Client: The target is the alpha-amylase SusG-like C-terminal domain-containing protein from Alkalibacterium sp. 20.
Target sequence: MRKEHDILVKGSFKLTLPDDPQIFAYERELDNEKWTVIANLSDTEQARSIHNTAVQALISNYDKKEYDLADLKLKPYEAFVFRNE
Starting antibody, heavy and light variable domains: VH: QVQLVQSGAEVKKPGASVKVSCKASGYTFSISLASWVRQAPGQGIEWMGWILVGFDFANYAQKVQGRVTMTTDRSTSTAYMDLRSLRSDDTAVYYCARIQLLSPNKPGRKPLYEVWGQGTTVTVSS VL: DVVMTQSPLSLPVTLGQPASISCRSSQSLLASDGNNVLNWFQQRPGQSPRRLIYKASDRASGVPDRFSGSGSGTDFTLKISRVEAEDVGFYYCMQSLQLTRTFGGGTKVEIK

Computed backbone of the complex, before any changes:
């Protein structure tokens, strides 16, 4: 909780899908940790294939615990955070 | 919970610009989608665009493309709508609305939690 | 842009009676996920708009169950099963299938 709050507020950030009009994605770095935030900004379900891996969500506004980045399906306004390896 | 407070009424002459602010109460940083609409007197609602608060990432309605710029101030959790080259038919009440996605203080909020500002009256007259 | 057409423009109703508002879109609002991306908003006199319905039939949080939405494709309906005094105001449909959202022209609900 508090560590998640710090990296969302502090830390540097970098956009990772800058040309996608519907999926907003960026990395933040704090204390040698990198976290990725992914959000569906649309009112429709969106599907993407980003990496061939599954990740554990640290935060999800749909309360999901795991996301498959190879077959990522996001409901409207779904957003989550995971720690980069 | 979250409240949106918009800036006060504006009276402008044709050709001028107006910048309306929309500040969220509470924590100073959040990931939220801010939409702007307007409503001319006695008329329906017109969507103007949206911006992702904290990351000047915006989409505008084609009818106002080129005259509108939406921005944010991350430190104050404020969204702005700047409308240029004002005409008399830009006279309207301007509303902001936000869907909160993630917040450092309130992670994991329900999808489509939507809050509206009180509206800002902009009058354009010569 | 998707054109949204509402009817009627004005709807006088008797308290406790049902009300029905129609919305038609110029294009299908059926998304590839099988959902119709159609919203209904309420604007009470002097107030900001408030979302009532999303995905054509799902009620937003805090919306009474007397409000229901239905329809598919291009034809949609908002129903109020028993109109209360607080339901007076304007009702708007809005499509959000496309990035550019568009609203219907509105329906004024008033007590006769």
């Amino acid at each position: 909780m508090r560590k998640e709050h710090d990296i969302l507020v502090k830390g540097s950030f970098k956009l990772t899908l800058p040309d996608d009009p519907q999926i907003f994605a960026y990395e933040r770095e704090l204390d040698n940790e990198k976290w990725t935030v992914i959000a569906n900004l649309s009112d429709t379900e969106q599907a993407r294939s980003i990496h061939n891996t599954a990740v554990q969500a640290l935060i999800s506004n749909y309360d999901k615990k795991e996301y498959d980045l190879a077959d990522l399906k996001l409901k409207p306004y779904e957003a989550f955070v995971f720690r980069n390896e | 919970q979250v409240q949106l407070v918009q800036s006060g009424a504006e009276v402008k002459k044709p050709g001028a610009s107006v910048k309306v602010s929309c500040k969220a109460s509470g924590y100073t940083f959040s990931i939220s989608l801010a939409s702007w609409v307007r409503q001319a007197p006695g008329q329906g609602i017109e969507w103007m665009g949206w911006i992702l608060v904290g990351f000047d990432f915006a989409n505008y309605a084609q009818k106002v493309q080129g005259r509108v710029t939406m921005t944010t101030d991350r430190s104050t959790s404020t969204a702005y709508m700047d409308l240029r080259s004002l005409r008399s038919d830009d006279t309207a009440v301007y509303y902001c609305a936000r869907i909160q996605l993630l917040s450092p203080n309130k992670p994991g909020r329900k999808p489509l939690y939507e809050v509206w500002g009180q509206g800002t009256t902009v009058t354009v007259s010569s | 842009d998707v054109v949204m057409t509402q009817s009627p423009l004005s709807l006088p109703v008797t308290l406790g009676q049902p009300a029905s508002i129609s919305c038609r879109s110029s294009q299908s609002l059926l998304a590839s996920d099988g959902n119709n991306v159609l919203n209904w908003f309420q604007q009470r006199p002097g107030q900001s708009p408030r979302r009532l319905i999303y995905k054509a039939s799902d009620r937003a949080s805090g919306v009474p169950d007397r409000f229901s939405g239905s329809g598919s494709g291009t034809d949609f309906t908002l129903k109020i099963s028993r109109v209360e005094a607080e339901d007076v105001g304007f009702y708007y449909c809005m499509q959000s299938l496309q990035l550019t959202r568009t609203f219907g022209g509105g329906t004024k609900v008033e007590i006769k």
Structures and outcomes alike are computed, not measured: each binding effect is read from a predicted complex and how well its interface scores. Residues are numbered sequentially along each chain. With the starting design as the current lead, what do the edits heavy L33S and heavy N105T do together?

Consultant: Computed binding goes down, so the starting design stays the current lead. Heavy L33, in CDR-H1, rests against target Y77, while heavy N105, in CDR-H3, has no steady partner. In the mutant, neither new side chain is placed reliably. Serine is small and polar, so it probably cannot replace leucine's greasy contact with the tyrosine ring.

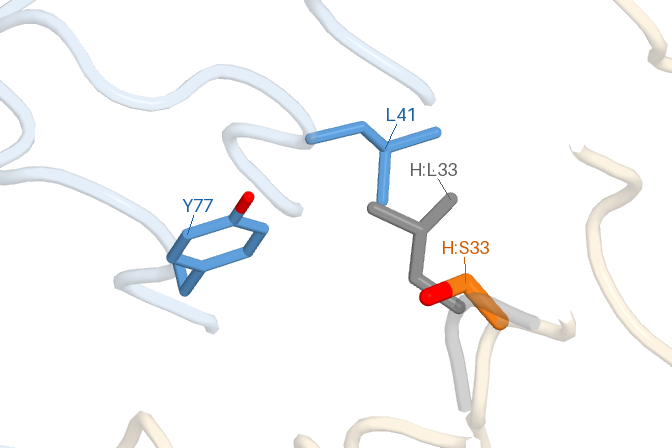
Heavy L33S in close-up, with the old side chain gray, the new one orange, and target residues L41 and Y77 blue. Each close-up shows one of several predicted models, with close polar atoms joined by dashes; only those that persist from model to model count as bonds in the text.

Client: Next, heavy F29L in CDR-H1 with heavy F55Y in CDR-H2?

Consultant: Computed binding holds level, and the current lead is unchanged. Heavy F29 only grazes target V9, whereas L29 settles against it. Heavy F55 sits among target F13, F24 and Y26; Y55 keeps all three and adds a hydrogen bond to Y26. Tyrosine is still aromatic, which may be why it fits here, but the contacts don't show why the additions bring no gain.

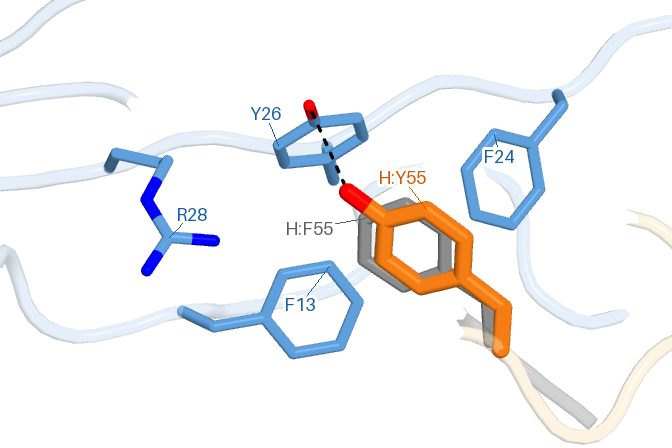
Heavy F55Y in close-up, with target residues F13, F24, Y26 and R28.

Client: What about heavy F57W in CDR-H2 and heavy L112I in CDR-H3?

Consultant: There is no real change in computed binding, and the lead stays put. Heavy F57 touches target P21, F24 and L41. W57 keeps F24 but trades the other two for L15 and D20. Heavy I112 stays against Y77, as L112 did. The larger ring seems to swap partners rather than add to them.

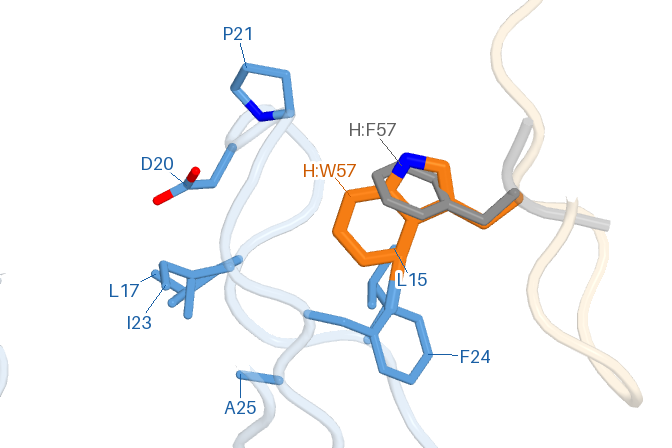
Heavy F57W in close-up, with target residues L15, L17, D20, P21, I23, F24 and A25.

Client: And heavy L52I in CDR-H2 with light N39M in CDR-L1?

Consultant: Down goes computed binding, and the mutant is set aside. On paper the new side chains do well: heavy I52 keeps target F24 and adds L41, and light M39 packs against D43, which N39 only brushes. But the whole pose shifts. Heavy W50 gains F24 and the light L97 backbone gains a hydrogen bond to Q22, while heavy F55 loses F24 and light D33 loses E45. The losses elsewhere may outweigh the local gains, though the pair can't be untangled.

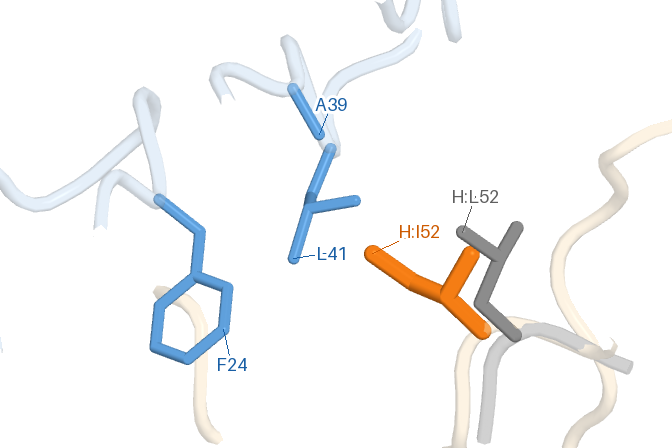
Heavy L52I in close-up, the old binder laid onto the new pose, with target residues F24, A39 and L41.

Client: Now heavy F29P in CDR-H1 and heavy I99K in CDR-H3?

Consultant: Computed binding goes up, and this mutant becomes the current lead. Yet the edited positions look much as before: heavy P29 still only skims target V9, and K99 still lies against Y77, as I99 did. The one listed gain is nearby, where heavy P104 now also reaches L8. That is thin evidence for a cause, and nothing separates the two edits.

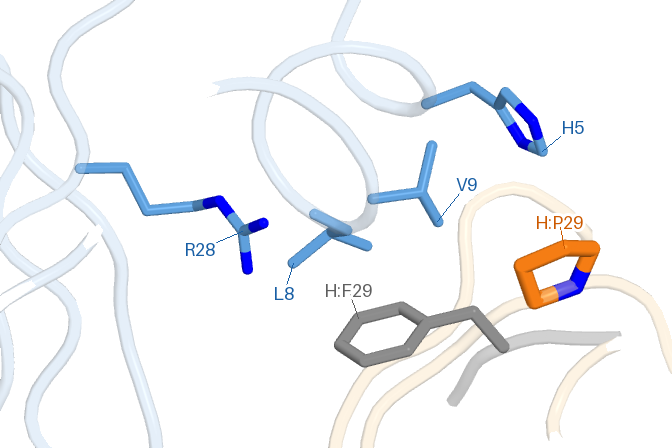
Heavy F29P in close-up, with target residues H5, L8, V9 and R28.

Client: On that lead, what does heavy F55Y do alongside light N39Y?

Consultant: Computed binding stays about where it is, so the lead with P29 and K99 remains. Heavy Y55 again keeps target F13, F24 and Y26 and gains a hydrogen bond to Y26. In CDR-L1, light N39 just brushes D43, while Y39 packs on it and hydrogen-bonds to it. The contacts don't explain why these additions fail to register.

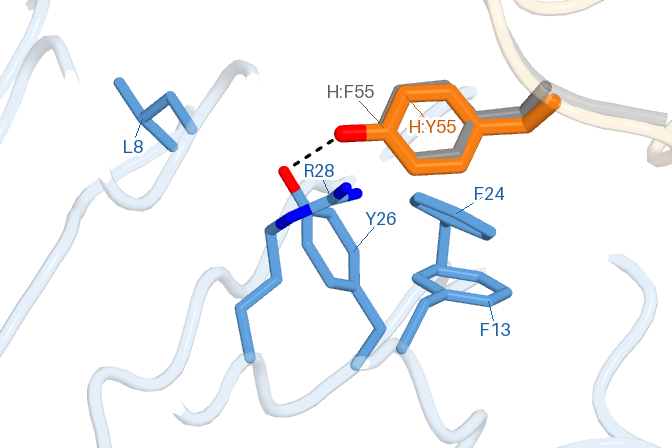
Heavy F55Y in close-up, with target residues L8, F13, F24, Y26 and R28.

Client: Suppose heavy P29 goes back to phenylalanine, P29F, and heavy K99 becomes leucine, K99L?

Consultant: Computed binding goes down, and the lead keeps its proline and lysine. Oddly, heavy F29 makes a fuller contact with target V9 than P29 does, and L99 still covers Y77. The contacts alone would not predict this loss. Lysine's charge is one thing leucine lacks, but whether it matters here, or the proline does, stays open.

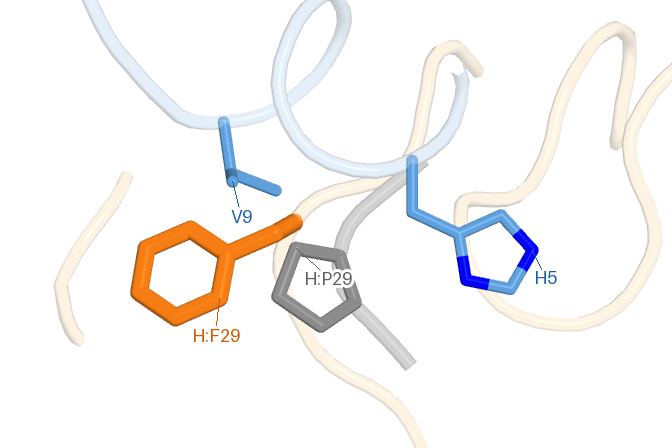
Heavy P29F in close-up, with target residues H5 and V9.

Client: How about heavy L102H in CDR-H3 with light D33F in CDR-L1?

Consultant: Computed binding falls a long way, and the lead stands. Heavy L102 packs on target N61 and A79. Light D33 packs on E45, despite the two like charges sitting close together. Neither H102 nor F33 is placed with any certainty. Histidine is more polar than leucine, so it is probably a poorer match for A79, but this pair alone can't say which edit does the damage.

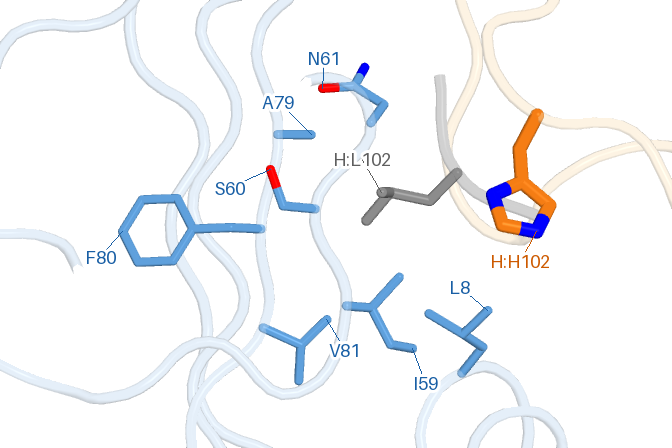
Heavy L102H in close-up, the mutant laid onto the earlier design's pose, with target residues L8, I59, S60, N61, A79, F80 and V81.

Client: Then heavy P111M in CDR-H3, and light D33R?

Consultant: Computed binding is essentially unmoved, and so is the lead. Light R33 turns a repulsion into an attraction, forming a salt bridge with target E45, but it also comes near the like-charged K73. Heavy P111 touches Y62 and Y77; M111 keeps only Y62. The better charge match at E45 may be offset by K73 or by the lost contact with Y77.

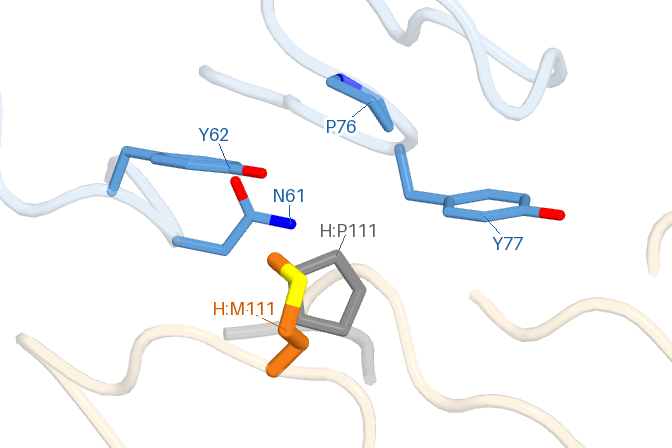
Heavy P111M in close-up, with target residues N61, Y62, P76 and Y77.

Client: Heavy F57W again, this time with light V37P in CDR-L1?

Consultant: Again computed binding shows no clear shift, and the lead carries on. In this lead, heavy F57 packs on target F24 and L41; W57 keeps both and spreads to P18, D20 and P21. Light V37 packs on D43, while P37 only skims D43 and T44. The tryptophan's wider reach might be cancelled by the weaker light-chain contact, but W57 brings no gain beside L112I either.

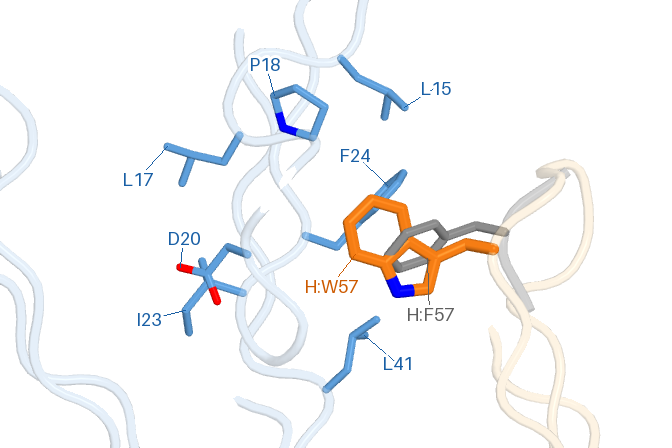
Heavy F57W in close-up, with target residues L15, L17, P18, D20, I23, F24 and L41.

Client: What do heavy L101I and heavy P104F, both in CDR-H3, do?

Consultant: Up goes computed binding, and the mutant is the new current lead. Heavy I101 does what L101 did, packing on target Y77 while its backbone hydrogen-bonds to N61. Heavy P104 touches H5 and L8; F104 gathers on L8 alone. A large aromatic side chain plausibly suits that greasy leucine, but the pair isn't split, so the credit is shared.

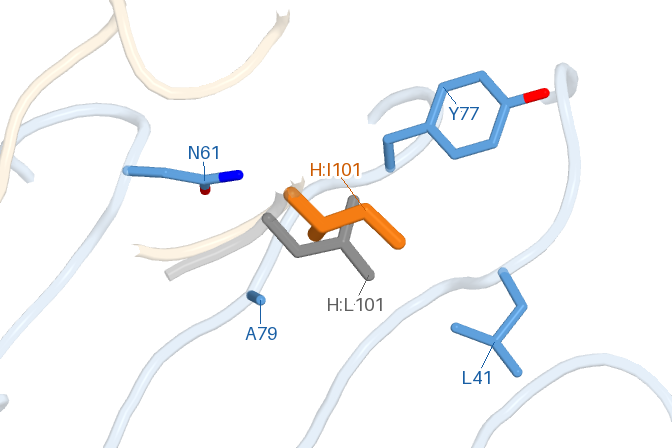
Heavy L101I in close-up, with target residues L41, N61, Y77 and A79.

Client: With those carried forward, what about heavy F57K in CDR-H2 and heavy G108S in CDR-H3?

Consultant: Computed binding goes up, and both edits join the current lead. Heavy K57 still packs on target F24 and L41, as F57 did, and its side chain adds a hydrogen bond to the backbone of D20. Heavy G108 only grazes S60, N61 and D63; S108 packs on N61 and hydrogen-bonds through its side chain to the backbone of S60. Each edit adds a polar link without giving up a main contact, which probably helps, though their shares are unknown.

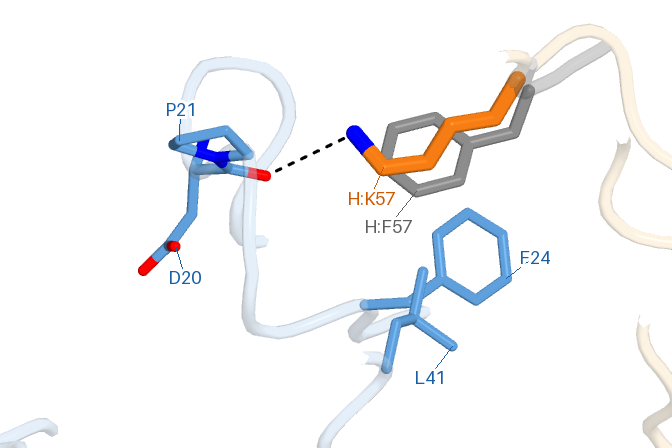
Heavy F57K in close-up, with target residues D20, P21, F24 and L41.

Client: Now heavy L33F in CDR-H1 and heavy L102R in CDR-H3?

Consultant: Computed binding goes down, and the lead is kept. Heavy F33 packs on target L41 and Y77, which L33 only brushes. But L102, which packs on I59, S60, N61, A79 and F80, gives way to an arginine with no steady partner. The pose also moves: heavy I31 picks up I59, A79 and a backbone hydrogen bond to N61, while L52 loses L41, F55 loses F13 and K57 loses its bond to D20. A charged side chain is probably a poor replacement in so greasy a spot.

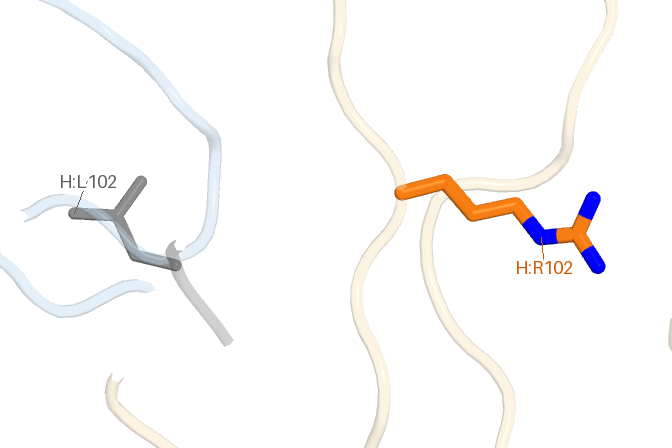
Heavy L102R in close-up, the old binder laid onto the new pose, with no target residue close enough to be drawn.

Client: Heavy I31L in CDR-H1, with heavy L112F in CDR-H3?

Consultant: Computed binding barely stirs, leaving the lead as it is. Heavy I31 packs on target Y26 and V37; L31 merely skims those two, A39 and A79. Heavy L112 has no steady partner in this lead, while F112 packs on N61, Y62 and Y77, and L33 also settles on Y77. Gains at one end may be paying for looser contact at the other.

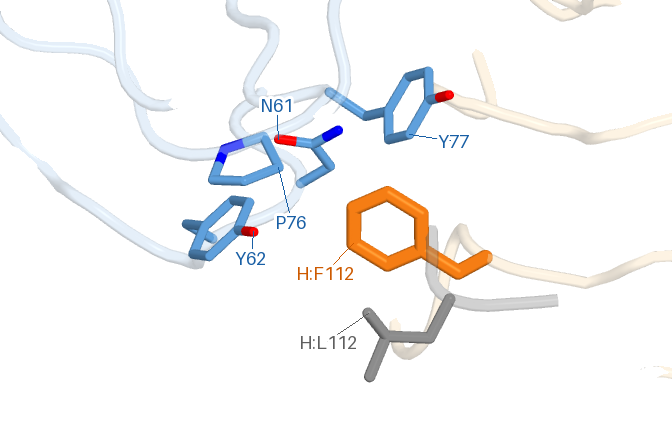
Heavy L112F in close-up, the old binder laid onto the new pose, with target residues N61, Y62, P76 and Y77.

Client: And heavy I31R with heavy K110S, in CDR-H3?

Consultant: Computed binding drops heavily, and the lead holds. Heavy R31 hydrogen-bonds to target Y26 but loses the packing on Y26 and V37, and it sits near the like-charged R28. Heavy K110 only grazes N61, and S110 has no steady contact. Further off, heavy I101 loses Y77, L102 loses N61 and light L99 loses S42. New contacts from heavy P111 to Y62, light A31 to T44 and light D33 to the E45 backbone don't make up for it. Placing positive charge beside R28 is a likely part of the trouble.

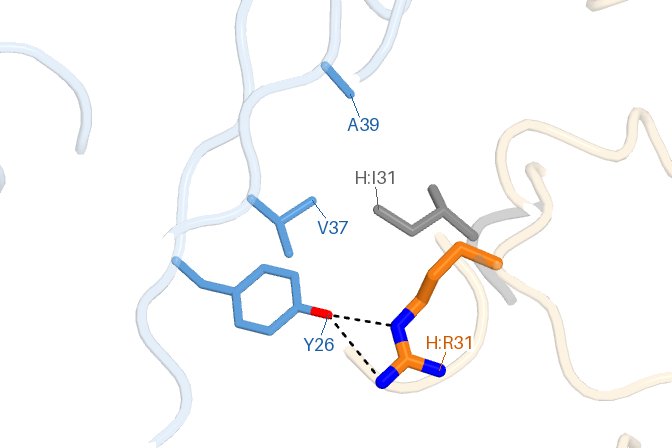
Heavy I31R in close-up, with target residues Y26, V37 and A39.

Client: Heavy L102H once more, now with light R101M in CDR-L3?

Consultant: A large fall in computed binding, and no change of lead. Heavy H102 keeps target I59 and A79 but loses S60, N61 and F80. Light R101 hydrogen-bonds to Y77; M101, which has no charge to offer, only brushes it. Light L99 also loses S42. Both edits give up contacts, so both may contribute, but H102 is also in the other L102H mutant, which falls just as heavily.

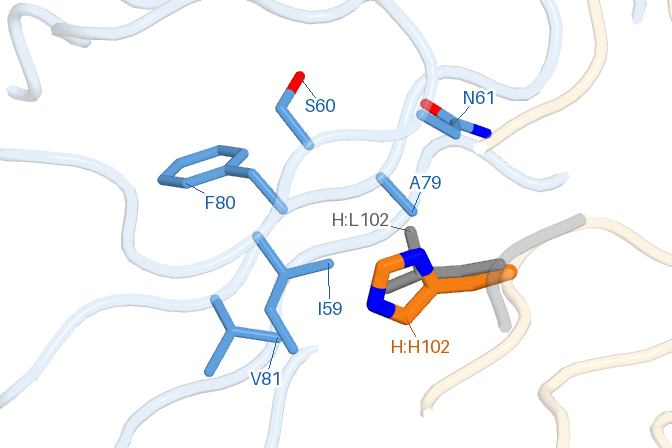
Heavy L102H in close-up, with target residues I59, S60, N61, A79, F80 and V81.

Client: What happens with heavy F55L and light V37T?

Consultant: Computed binding goes down, and the lead stays. Heavy L55 still touches target F13, F24 and Y26, but without an aromatic ring to set against theirs, which may weaken the fit. Light T37 only skims D43 and T44, where V37 packs on D43. Heavy K57 also loses its bond to D20, and light D33 is no longer close to E45. Heavy R74 gains a hydrogen bond to the V9 backbone and light A31 gains T44, without rescuing the mutant.

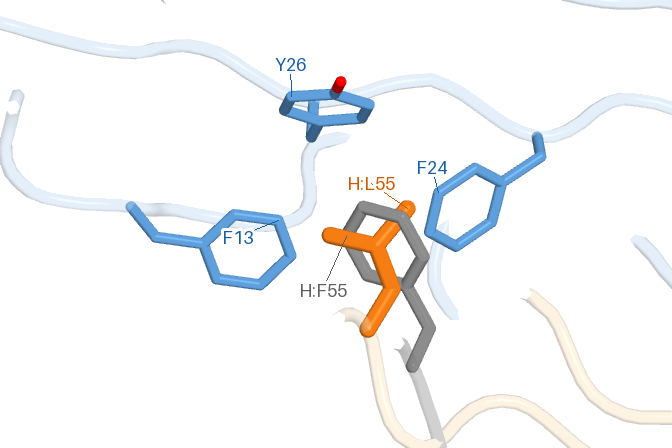
Heavy F55L in close-up, with target residues F13, F24 and Y26.

Client: Which design is best overall?

Consultant: The lead carrying heavy F29P, F57K, I99K, L101I, P104F and G108S. Its computed binding is far above the starting design's.
Best design: VH: QVQLVQSGAEVKKPGASVKVSCKASGYTPSISLASWVRQAPGQGIEWMGWILVGFDKANYAQKVQGRVTMTTDRSTSTAYMDLRSLRSDDTAVYYCARKQILSFNKPSRKPLYEVWGQGTTVTVSS VL: DVVMTQSPLSLPVTLGQPASISCRSSQSLLASDGNNVLNWFQQRPGQSPRRLIYKASDRASGVPDRFSGSGSGTDFTLKISRVEAEDVGFYYCMQSLQLTRTFGGGTKVEIK

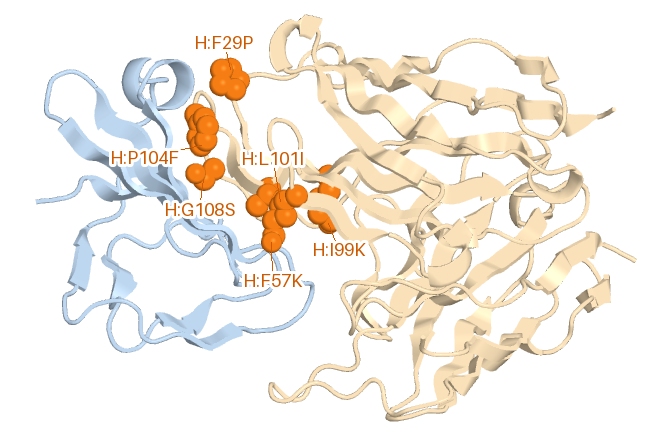
The whole final complex, with the target pale blue, the binder pale orange, and the side chains that differ from the start shown as orange spheres.

Client: So what does this target want from a binder?

Consultant: The predictions favor a greasy heavy-chain core with a few well-placed polar links. Heavy 102 is the clearest case: keep leucine against target I59, A79 and F80, since every mutant with histidine or arginine there falls, though always with a second edit. Heavy 55 favors an aromatic ring facing F13, F24 and Y26; phenylalanine and tyrosine look equivalent, while leucine appears only in a losing pair. At heavy 31, keep a greasy side chain and avoid positive charge near R28. Heavy 33 and 52 are best left as leucine, as the edits tried there all sit in losing pairs.

Around that core, heavy K57 reaches the D20 backbone and S108 the S60 backbone while still packing, and they arrive together in a winning pair. So do I101 and F104, against Y77 and L8, and P29 and K99, whose benefit the contacts don't explain.

On the light chain, S96 bonds to D43, L99 packs on P21, Q22 and S42, and R101 bonds to Y77. R101 is worth keeping, with the caution that its only replacement is paired with L102H. Positions 33, 37 and 39 look more forgiving, though some of their edits sit in losing pairs. Above all, avoid trading a packed greasy contact for a polar or charged side chain, and don't count on an extra contact to raise predicted binding by itself.